Interviewer: The target is a MarR-family DNA-binding transcriptional regulator from Betaproteobacteria, possibly just one domain: MEKRTPPTLDQHLCFKLYSTSLKVTQLYKPILAPLNLTYPQYLVMVVLWQQEGLGIKGLAERLQQDSGSITPLVKRLEAEGYLVRDRDPNDERNRVLTLTDRGRKLRAEGLKVSEKIAEACAITAGDVERLAAGLDKLSSNLG

The starting design is a 66-residue minibinder: ESLTEQLMGLVDTKEEAYFRLHHPRQMLEFFQREAERQGGNPSEATRAFIRLHREQIAALERFLAQ

Predicted starting complex, target first:
Amino acid sequence: MEKRTPPTLDQHLCFKLYSTSLKVTQLYKPILAPLNLTYPQYLVMVVLWQQEGLGIKGLAERLQQDSGSITPLVKRLEAEGYLVRDRDPNDERNRVLTLTDRGRKLRAEGLKVSEKIAEACAITAGDVERLAAGLDKLSSNLG
Amino acid sequence: ESLTEQLMGLVDTKEEAYFRLHHPRQMLEFFQREAERQGGNPSEATRAFIRLHREQIAALERFLAQ
Repeated sequence: MEKRTPPTLDQHLCFKLYSTSLKVTQLYKPILAPLNLTYPQYLVMVVLWQQEGLGIKGLAERLQQDSGSITPLVKRLEAEGYLVRDRDPNDERNRVLTLTDRGRKLRAEGLKVSEKIAEACAITAGDVERLAAGLDKLSSNLG
Repeated sequence: ESLTEQLMGLVDTKEEAYFRLHHPRQMLEFFQREAERQGGNPSEATRAFIRLHREQIAALERFLAQ
């Protein structure tokens, strides 16, 4: 037989990464429910726990998202009392994001989420390290 | 359960739907450019990825229209 079968959808790296990402994200849902956070809201908080004072554009860049997708998340988190949108002291037309005391206190629960996700993935620390290194190399090659 | 069904299982709010639209929109754009590079006969895989991401965009947009 001279003809090779094309790779199936499951064999493509792009499909594997996306499908695995959805499966991992599913694990967050029950873990985040007691905190009343969706996964995208949690990611916004993770960024702000590392760096307050970002604008919507800066937050979107950190999350590799469009600003339009980030604005509703920020509005919801502000309504929940976790952050405020203040005027940028360097440009009155910009808003910057700062955490409230409630938002800063939530960080301790956020650290527990990371631990619970690691446990739920049920893979060895060595396997996690190898996978992370491979993804880092791939990501850096892509710029 | 299809990837689109798995995706929609993660979406309970309009905020989540907006967030989730970014990926399939980017992927659809990427695979459409790839199909153009392959000329008038894109590979089966390229066509499948286009269908998948169009399906996901449609599902998220239906959710947002409610």

How does it sit?

Designer: Every structure and binding outcome here is computed, not measured. The binder's first helix lays Leu3, Leu7 and Leu10 along the target helix running from Phe15 to Lys29, and Asp12, in the following loop, forms a salt bridge with that lysine. On its second helix, Phe19 packs against target Pro40, Gln65 and Leu73. On its third, Phe49 meets target Phe15, and Gln56 hydrogen-bonds to target Tyr18.

Interviewer: The first trial changes binder Tyr18 to Phe, His23 to Pro and Ala45 to Gln. Does affinity go up or down?

Designer: Down, in the prediction. Binder positions 18 and 23 lose their packing against target Pro72 and Tyr18, respectively, while Gln45 shifts from target His12 to Pro7. Proline may also strain the second helix, but no substitution is isolated. The starting design remains the incumbent, the best so far.

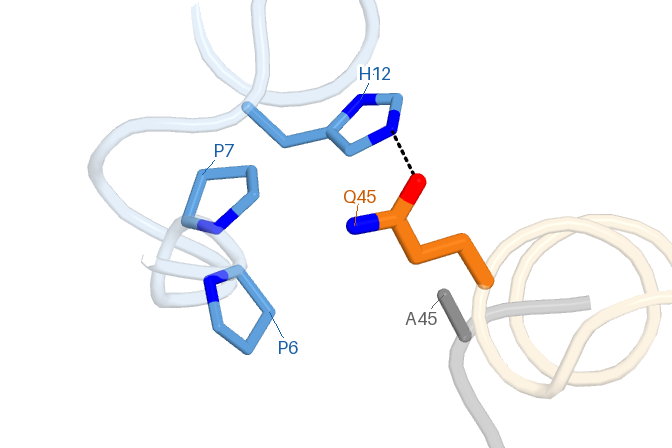
Ala45 to Gln near target Pro6, Pro7 and His12, with the old side chain gray, the new orange and target residues blue. Dashes in these pictures mark polar contacts in a single prediction; the description keeps to bonds found in a majority of the models.

Interviewer: After Glu16 to Asp, Phe19 to Tyr and His23 to Asn, does binding go down?

Designer: Yes, it is predicted to fall. Asp16 adds a hydrogen bond to target Thr38 and Tyr19 reaches target Ile70, but Asn23 only grazes target Tyr18. Perhaps the new hydroxyl at 19 suits its largely nonpolar surroundings poorly.

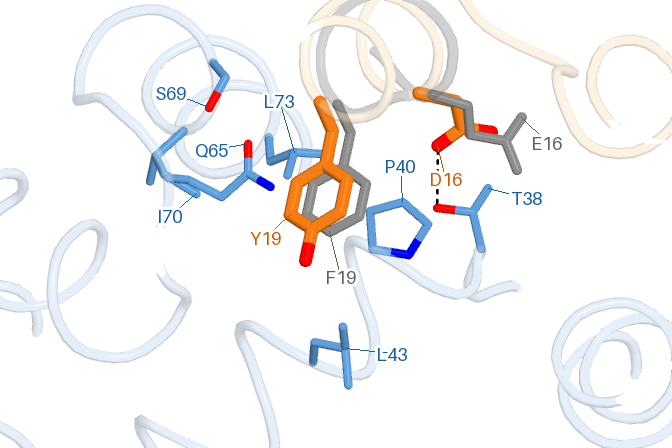
Phe19 to Tyr and Glu16 to Asp, with target Thr38, Pro40, Gln65, Ile70 and Leu73.

Interviewer: Would Leu3 to Tyr, Arg20 to Phe and Met27 to Asn be a step backward?

Designer: No, the prediction is more like standing still. Tyr3 covers target Phe15 and Ser19 as leucine does, and Asn27 stays peripheral. Phe20 settles against target Thr25 and Tyr39, which arginine only brushes, yet the set brings no net gain and is dropped.

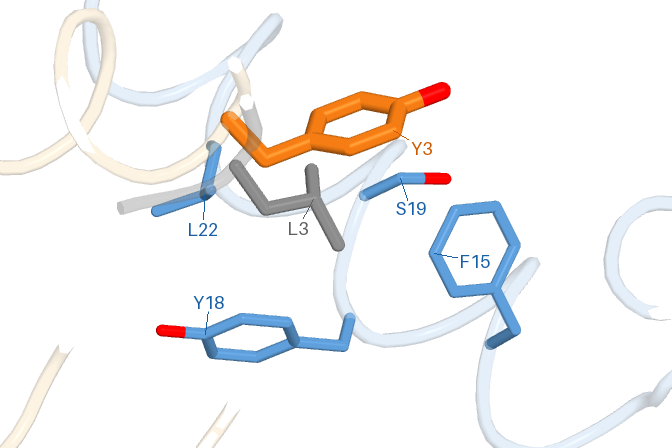
Leu3 to Tyr beside target Phe15, Tyr18, Ser19 and Leu22.

Interviewer: Which way do Arg20 to Tyr and Ala45 to Leu push affinity?

Designer: Up, by the prediction, making this the incumbent. Tyr20 packs against target Pro40, and aromatic rings often sit well on proline. Leu45 keeps alanine's contact with target His12. Target Lys29 gains a salt bridge from binder Glu16, and its hydrogen bond to the binder backbone moves from Gly9 to Leu10. The two substitutions share the credit.

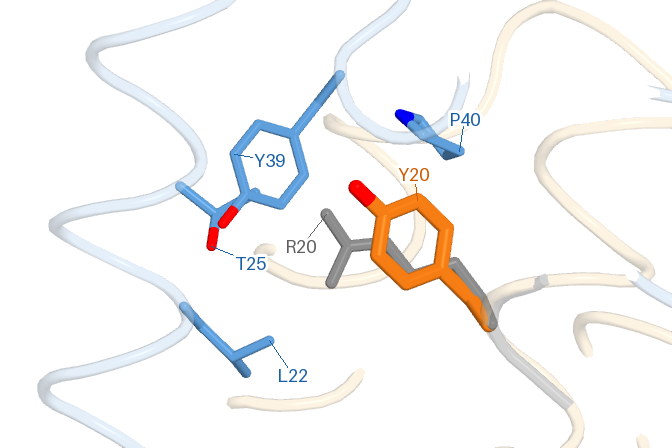
Arg20 to Tyr among target Leu22, Thr25, Tyr39 and Pro40.

Interviewer: Does binding drop after His22 to Tyr and Glu29 to Ala?

Designer: No, predicted binding stays level, so neither is kept. On the second helix, Tyr22 gives up histidine's hydrogen bond to the backbone of target Gln64 and lies along the Gln64 to Asp66 loop, apparently an even trade. Binder position 29 has no lasting contact either way.

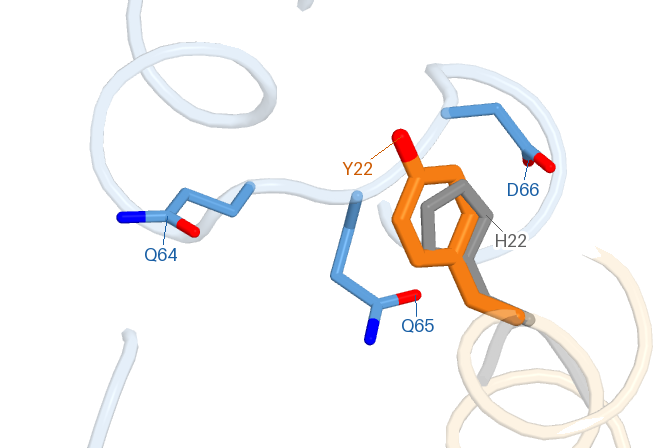
His22 to Tyr beside target Gln64, Gln65 and Asp66.

Interviewer: Would Tyr20 to Arg and His53 to Phe set the binder back?

Designer: Yes, predicted binding worsens sharply. Phe53, on the third helix, packs against target Tyr18, which histidine only skims. But Arg20 loses target Pro40, and Glu16 loses its salt bridge. That suggests Tyr20 matters, though Phe53 could share the blame.

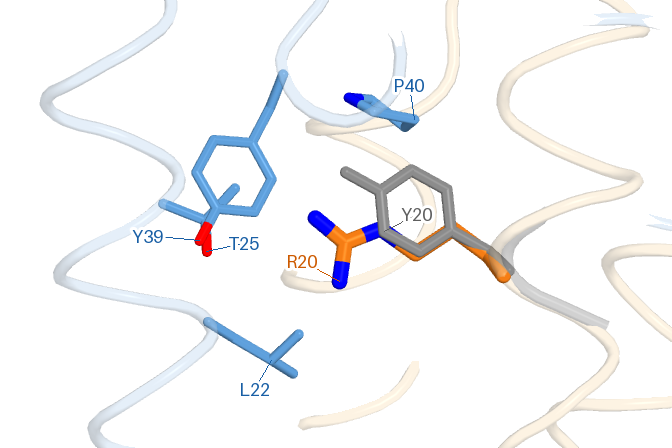
Tyr20 to Arg near target Leu22, Thr25, Tyr39 and Pro40.

Interviewer: Up or down for binder Tyr18 to Arg, His22 to Tyr and Arg51 to Ala?

Designer: Neither direction, the prediction suggests. Arg18 makes firmer contact with target Ser69, Tyr22 again swaps a hydrogen bond for packing, and position 51 stays off the interface. Binder Leu7 loses target Leu22. The incumbent stands.

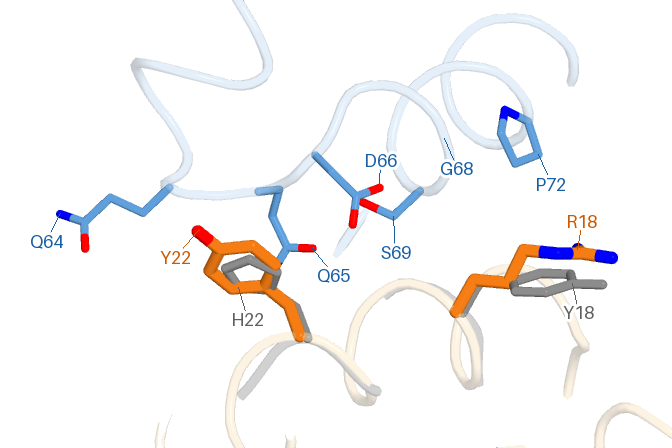
His22 to Tyr and Tyr18 to Arg, with target Gln64, Gln65, Asp66, Ser69 and Pro72.

Interviewer: Is binding weaker with His22 to Tyr and His53 to Ser?

Designer: No, it is expected to hold steady, and the pair is left behind. Tyr22 lies along the same target loop. Ser53 gives up histidine's faint contact with target Tyr18, which seems to contribute little here.

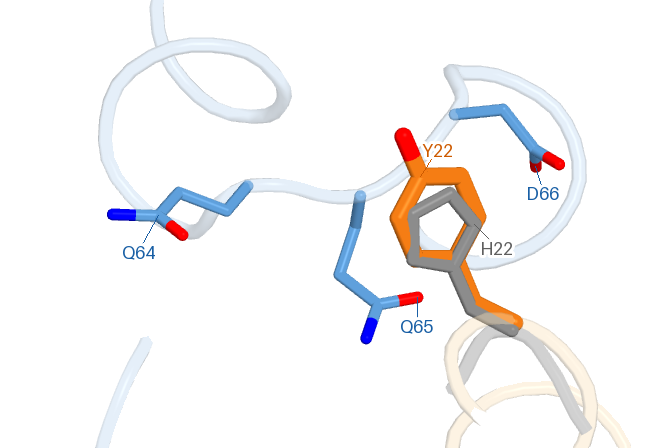
His22 to Tyr alongside target Gln64, Gln65 and Asp66.

Interviewer: Would Glu15 to Gln and His53 to Val be a backward step?

Designer: Yes, predicted binding declines. Gln15, on the second helix, keeps its packing on target Pro72 and adds a hydrogen bond to that backbone and contact with target Arg76. However, Val53 has no stable contact, and the Glu16 salt bridge disappears. Since serine at 53 seems tolerated, I suspect the loss of negative charge near Arg76.

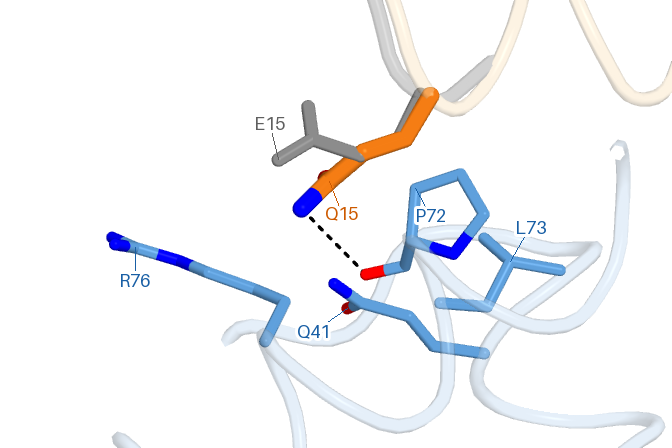
Glu15 to Gln near target Gln41, Pro72, Leu73 and Arg76.

Interviewer: Where do Leu3 to Phe, Asp12 to Asn and Glu15 to Gln take affinity?

Designer: Far down, in the prediction. Phe3 extends its packing to target Leu22, and Gln15 hydrogen-bonds to target Gln41. But neutral Asn12 cannot keep the salt bridge with target Lys29, and Glu16 loses its bridge too. Leaving that lysine without an acidic partner is a plausible cause.

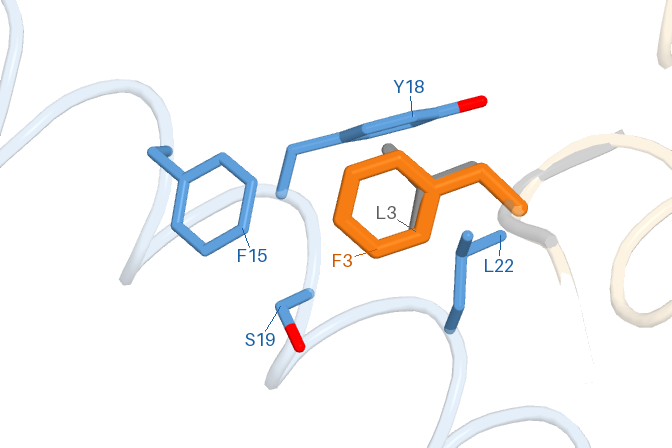
Leu3 to Phe beside target Phe15, Tyr18, Ser19 and Leu22.

Interviewer: Does binding fall after Gln6 to Met and Phe19 to Ala?

Designer: Yes, the predicted fall is large. Met6 packs against target Leu22 and Lys23, which glutamine scarcely reaches. Ala19 keeps target Pro40 and a backbone hydrogen bond to Gln65, but loses packing with Leu43, Gln65 and Leu73. A methyl group probably leaves that pocket underfilled.

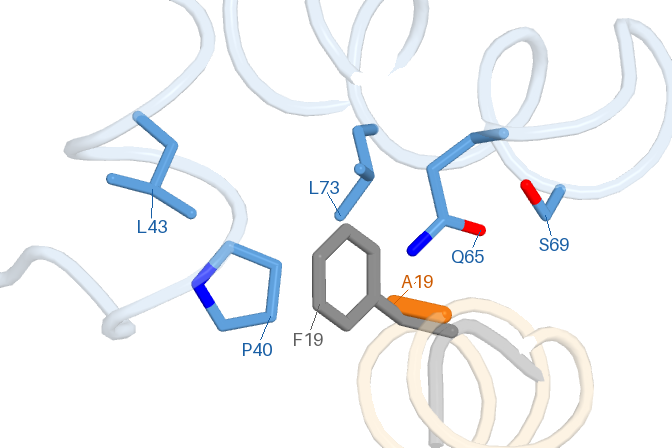
Phe19 to Ala among target Pro40, Leu43, Gln65, Ser69 and Leu73.

Interviewer: Would Leu10 to Tyr and Asp12 to Ser lose ground?

Designer: Yes, a great deal, by the prediction. Tyr10 keeps target Gln26 but shifts from Thr25 toward Lys29, while binder Leu7 leaves target Leu22. Ser12 offers Lys29 a hydrogen bond in place of a salt bridge. Again, charge at 12 appears valuable, though the bulkier Tyr10 may also hurt.

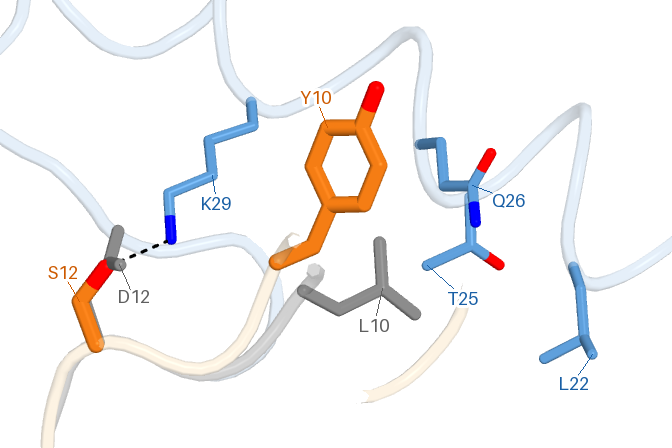
Leu10 to Tyr and Asp12 to Ser, with target Leu22, Thr25, Gln26 and Lys29.

Interviewer: Do Leu7 to Gln and Phe19 to Leu raise or lower affinity?

Designer: They lower predicted affinity greatly. No reliable binding arrangement emerges, so new contacts cannot explain it. In the incumbent, Leu7 rests on target Leu22 and Phe19 occupies the pocket by target Leu73. A polar glutamine and a smaller leucine may weaken both patches together.

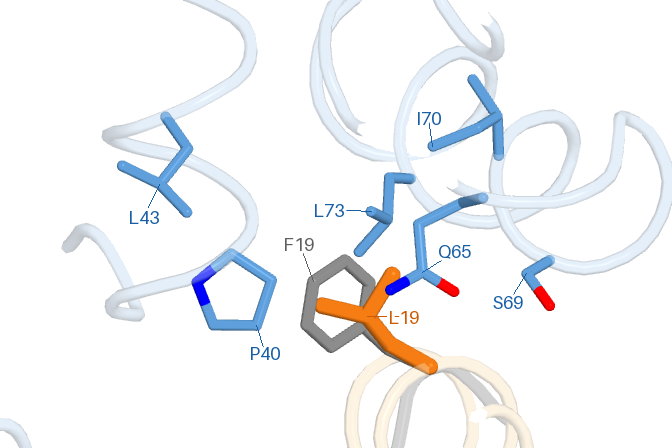
Phe19 to Leu near target Pro40, Leu43, Gln65, Ile70 and Leu73.

Interviewer: After Glu15 to Leu, Glu16 to Ala and His22 to Met, does binding go down?

Designer: Yes, steeply in the prediction, and the binder's placement is again uncertain. The substitutions remove the acid by target Pro72, the acid paired with target Lys29 and the histidine bonded to target Gln64. Losing that polar complementarity could be responsible.

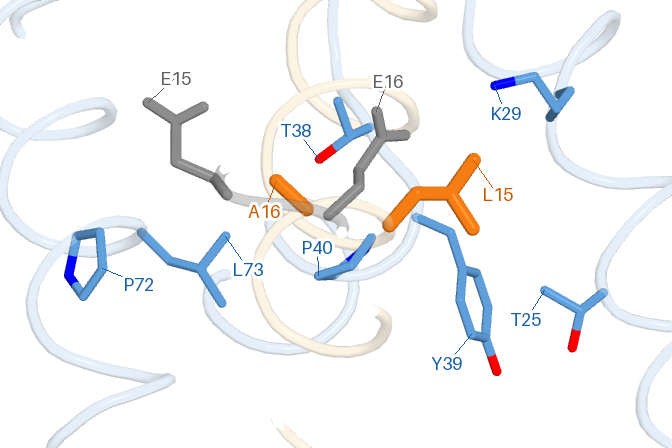
Glu15 to Leu and Glu16 to Ala, laid onto the earlier design's pose near target Lys29, Thr38, Pro40 and Pro72.

Interviewer: Would Leu45 to Ser and Phe49 to Trp be a step backward?

Designer: No, predicted binding hardly moves, so the incumbent stays. Ser45 trades packing on target His12 for a hydrogen bond to Gln11. Trp49 keeps target Phe15 and exchanges Leu9 for Cys14. This stretch of the third helix seems adaptable.

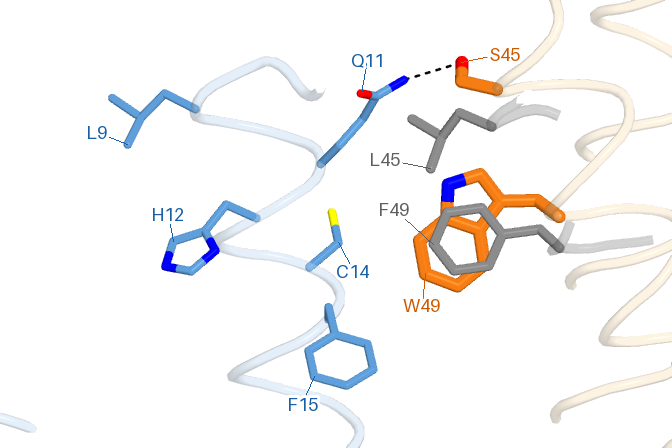
Phe49 to Trp and Leu45 to Ser, with target Leu9, Gln11, His12, Cys14 and Phe15.

Interviewer: Do His22 to Tyr, Pro24 to Ala and Phe31 to Trp push affinity up or down?

Designer: Up, in the prediction, giving a new incumbent. Trp31, on the second helix, reaches target Cys14, where phenylalanine has no steady contact. Binder Phe49 and His53 now pack against target Tyr18. Tyr22 covers target Gln65 and Asp66, and Ala24, off the interface, may steady the helix. The gain comes despite losing the Leu7 contact and the bonds from Glu16 and Leu10 to target Lys29. Earlier Tyr22 variants come out level, which points toward Trp31, Ala24 or the combination.

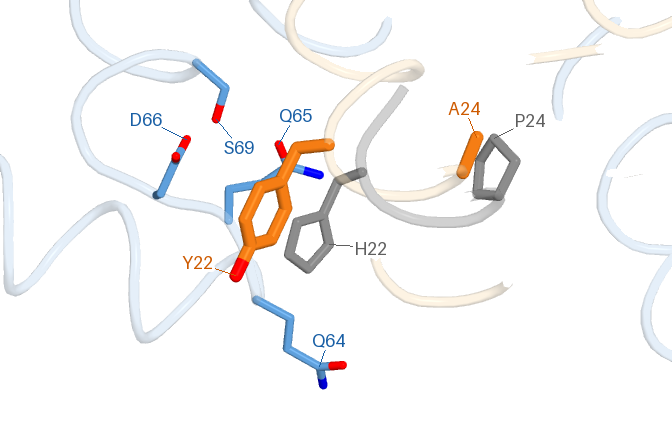
His22 to Tyr and Pro24 to Ala, with target Gln64, Gln65, Asp66 and Ser69.

Interviewer: Which design is best overall?

Designer: That one, carrying Tyr20, Tyr22, Ala24, Trp31 and Leu45. It is predicted to bind far better than the start, with a confidently modelled interface: ESLTEQLMGLVDTKEEAYFYLYHARQMLEFWQREAERQGGNPSELTRAFIRLHREQIAALERFLAQ

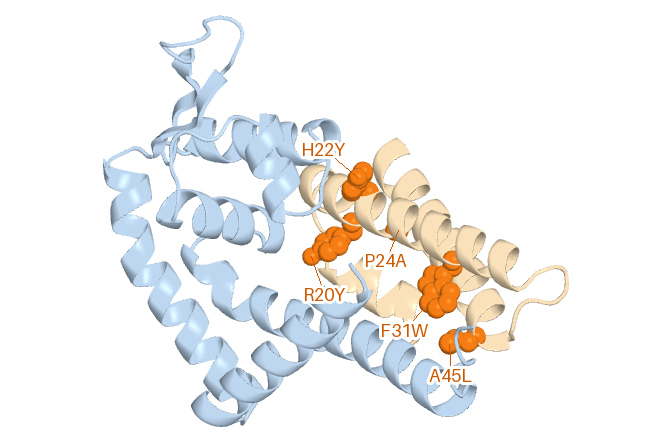
The whole final complex, with the target pale blue, the binder pale orange and side chains that differ from the start as orange spheres.

Interviewer: What does this target want from a binder?

Designer: The predictions favor phenylalanine at binder position 19 and tyrosine at 20, both against target Pro40, and an acid at 12 facing target Lys29. They favor keeping glutamates at 15 and 16 and leucines along the first helix. Around target Cys14, Phe15 and Tyr18, they favor ring-rich packing from Trp31, Phe49 and His53, with Gln56 supplying a hydrogen bond. Positions 22 and 45 seem more permissive.

Every substitution comes with others, so these preferences are inferences. Still, the predictions argue against neutralizing those acids, replacing Phe19, restoring arginine at 20 or putting proline at 23. Extra contacts elsewhere repeatedly fail to compensate in variants that make those changes.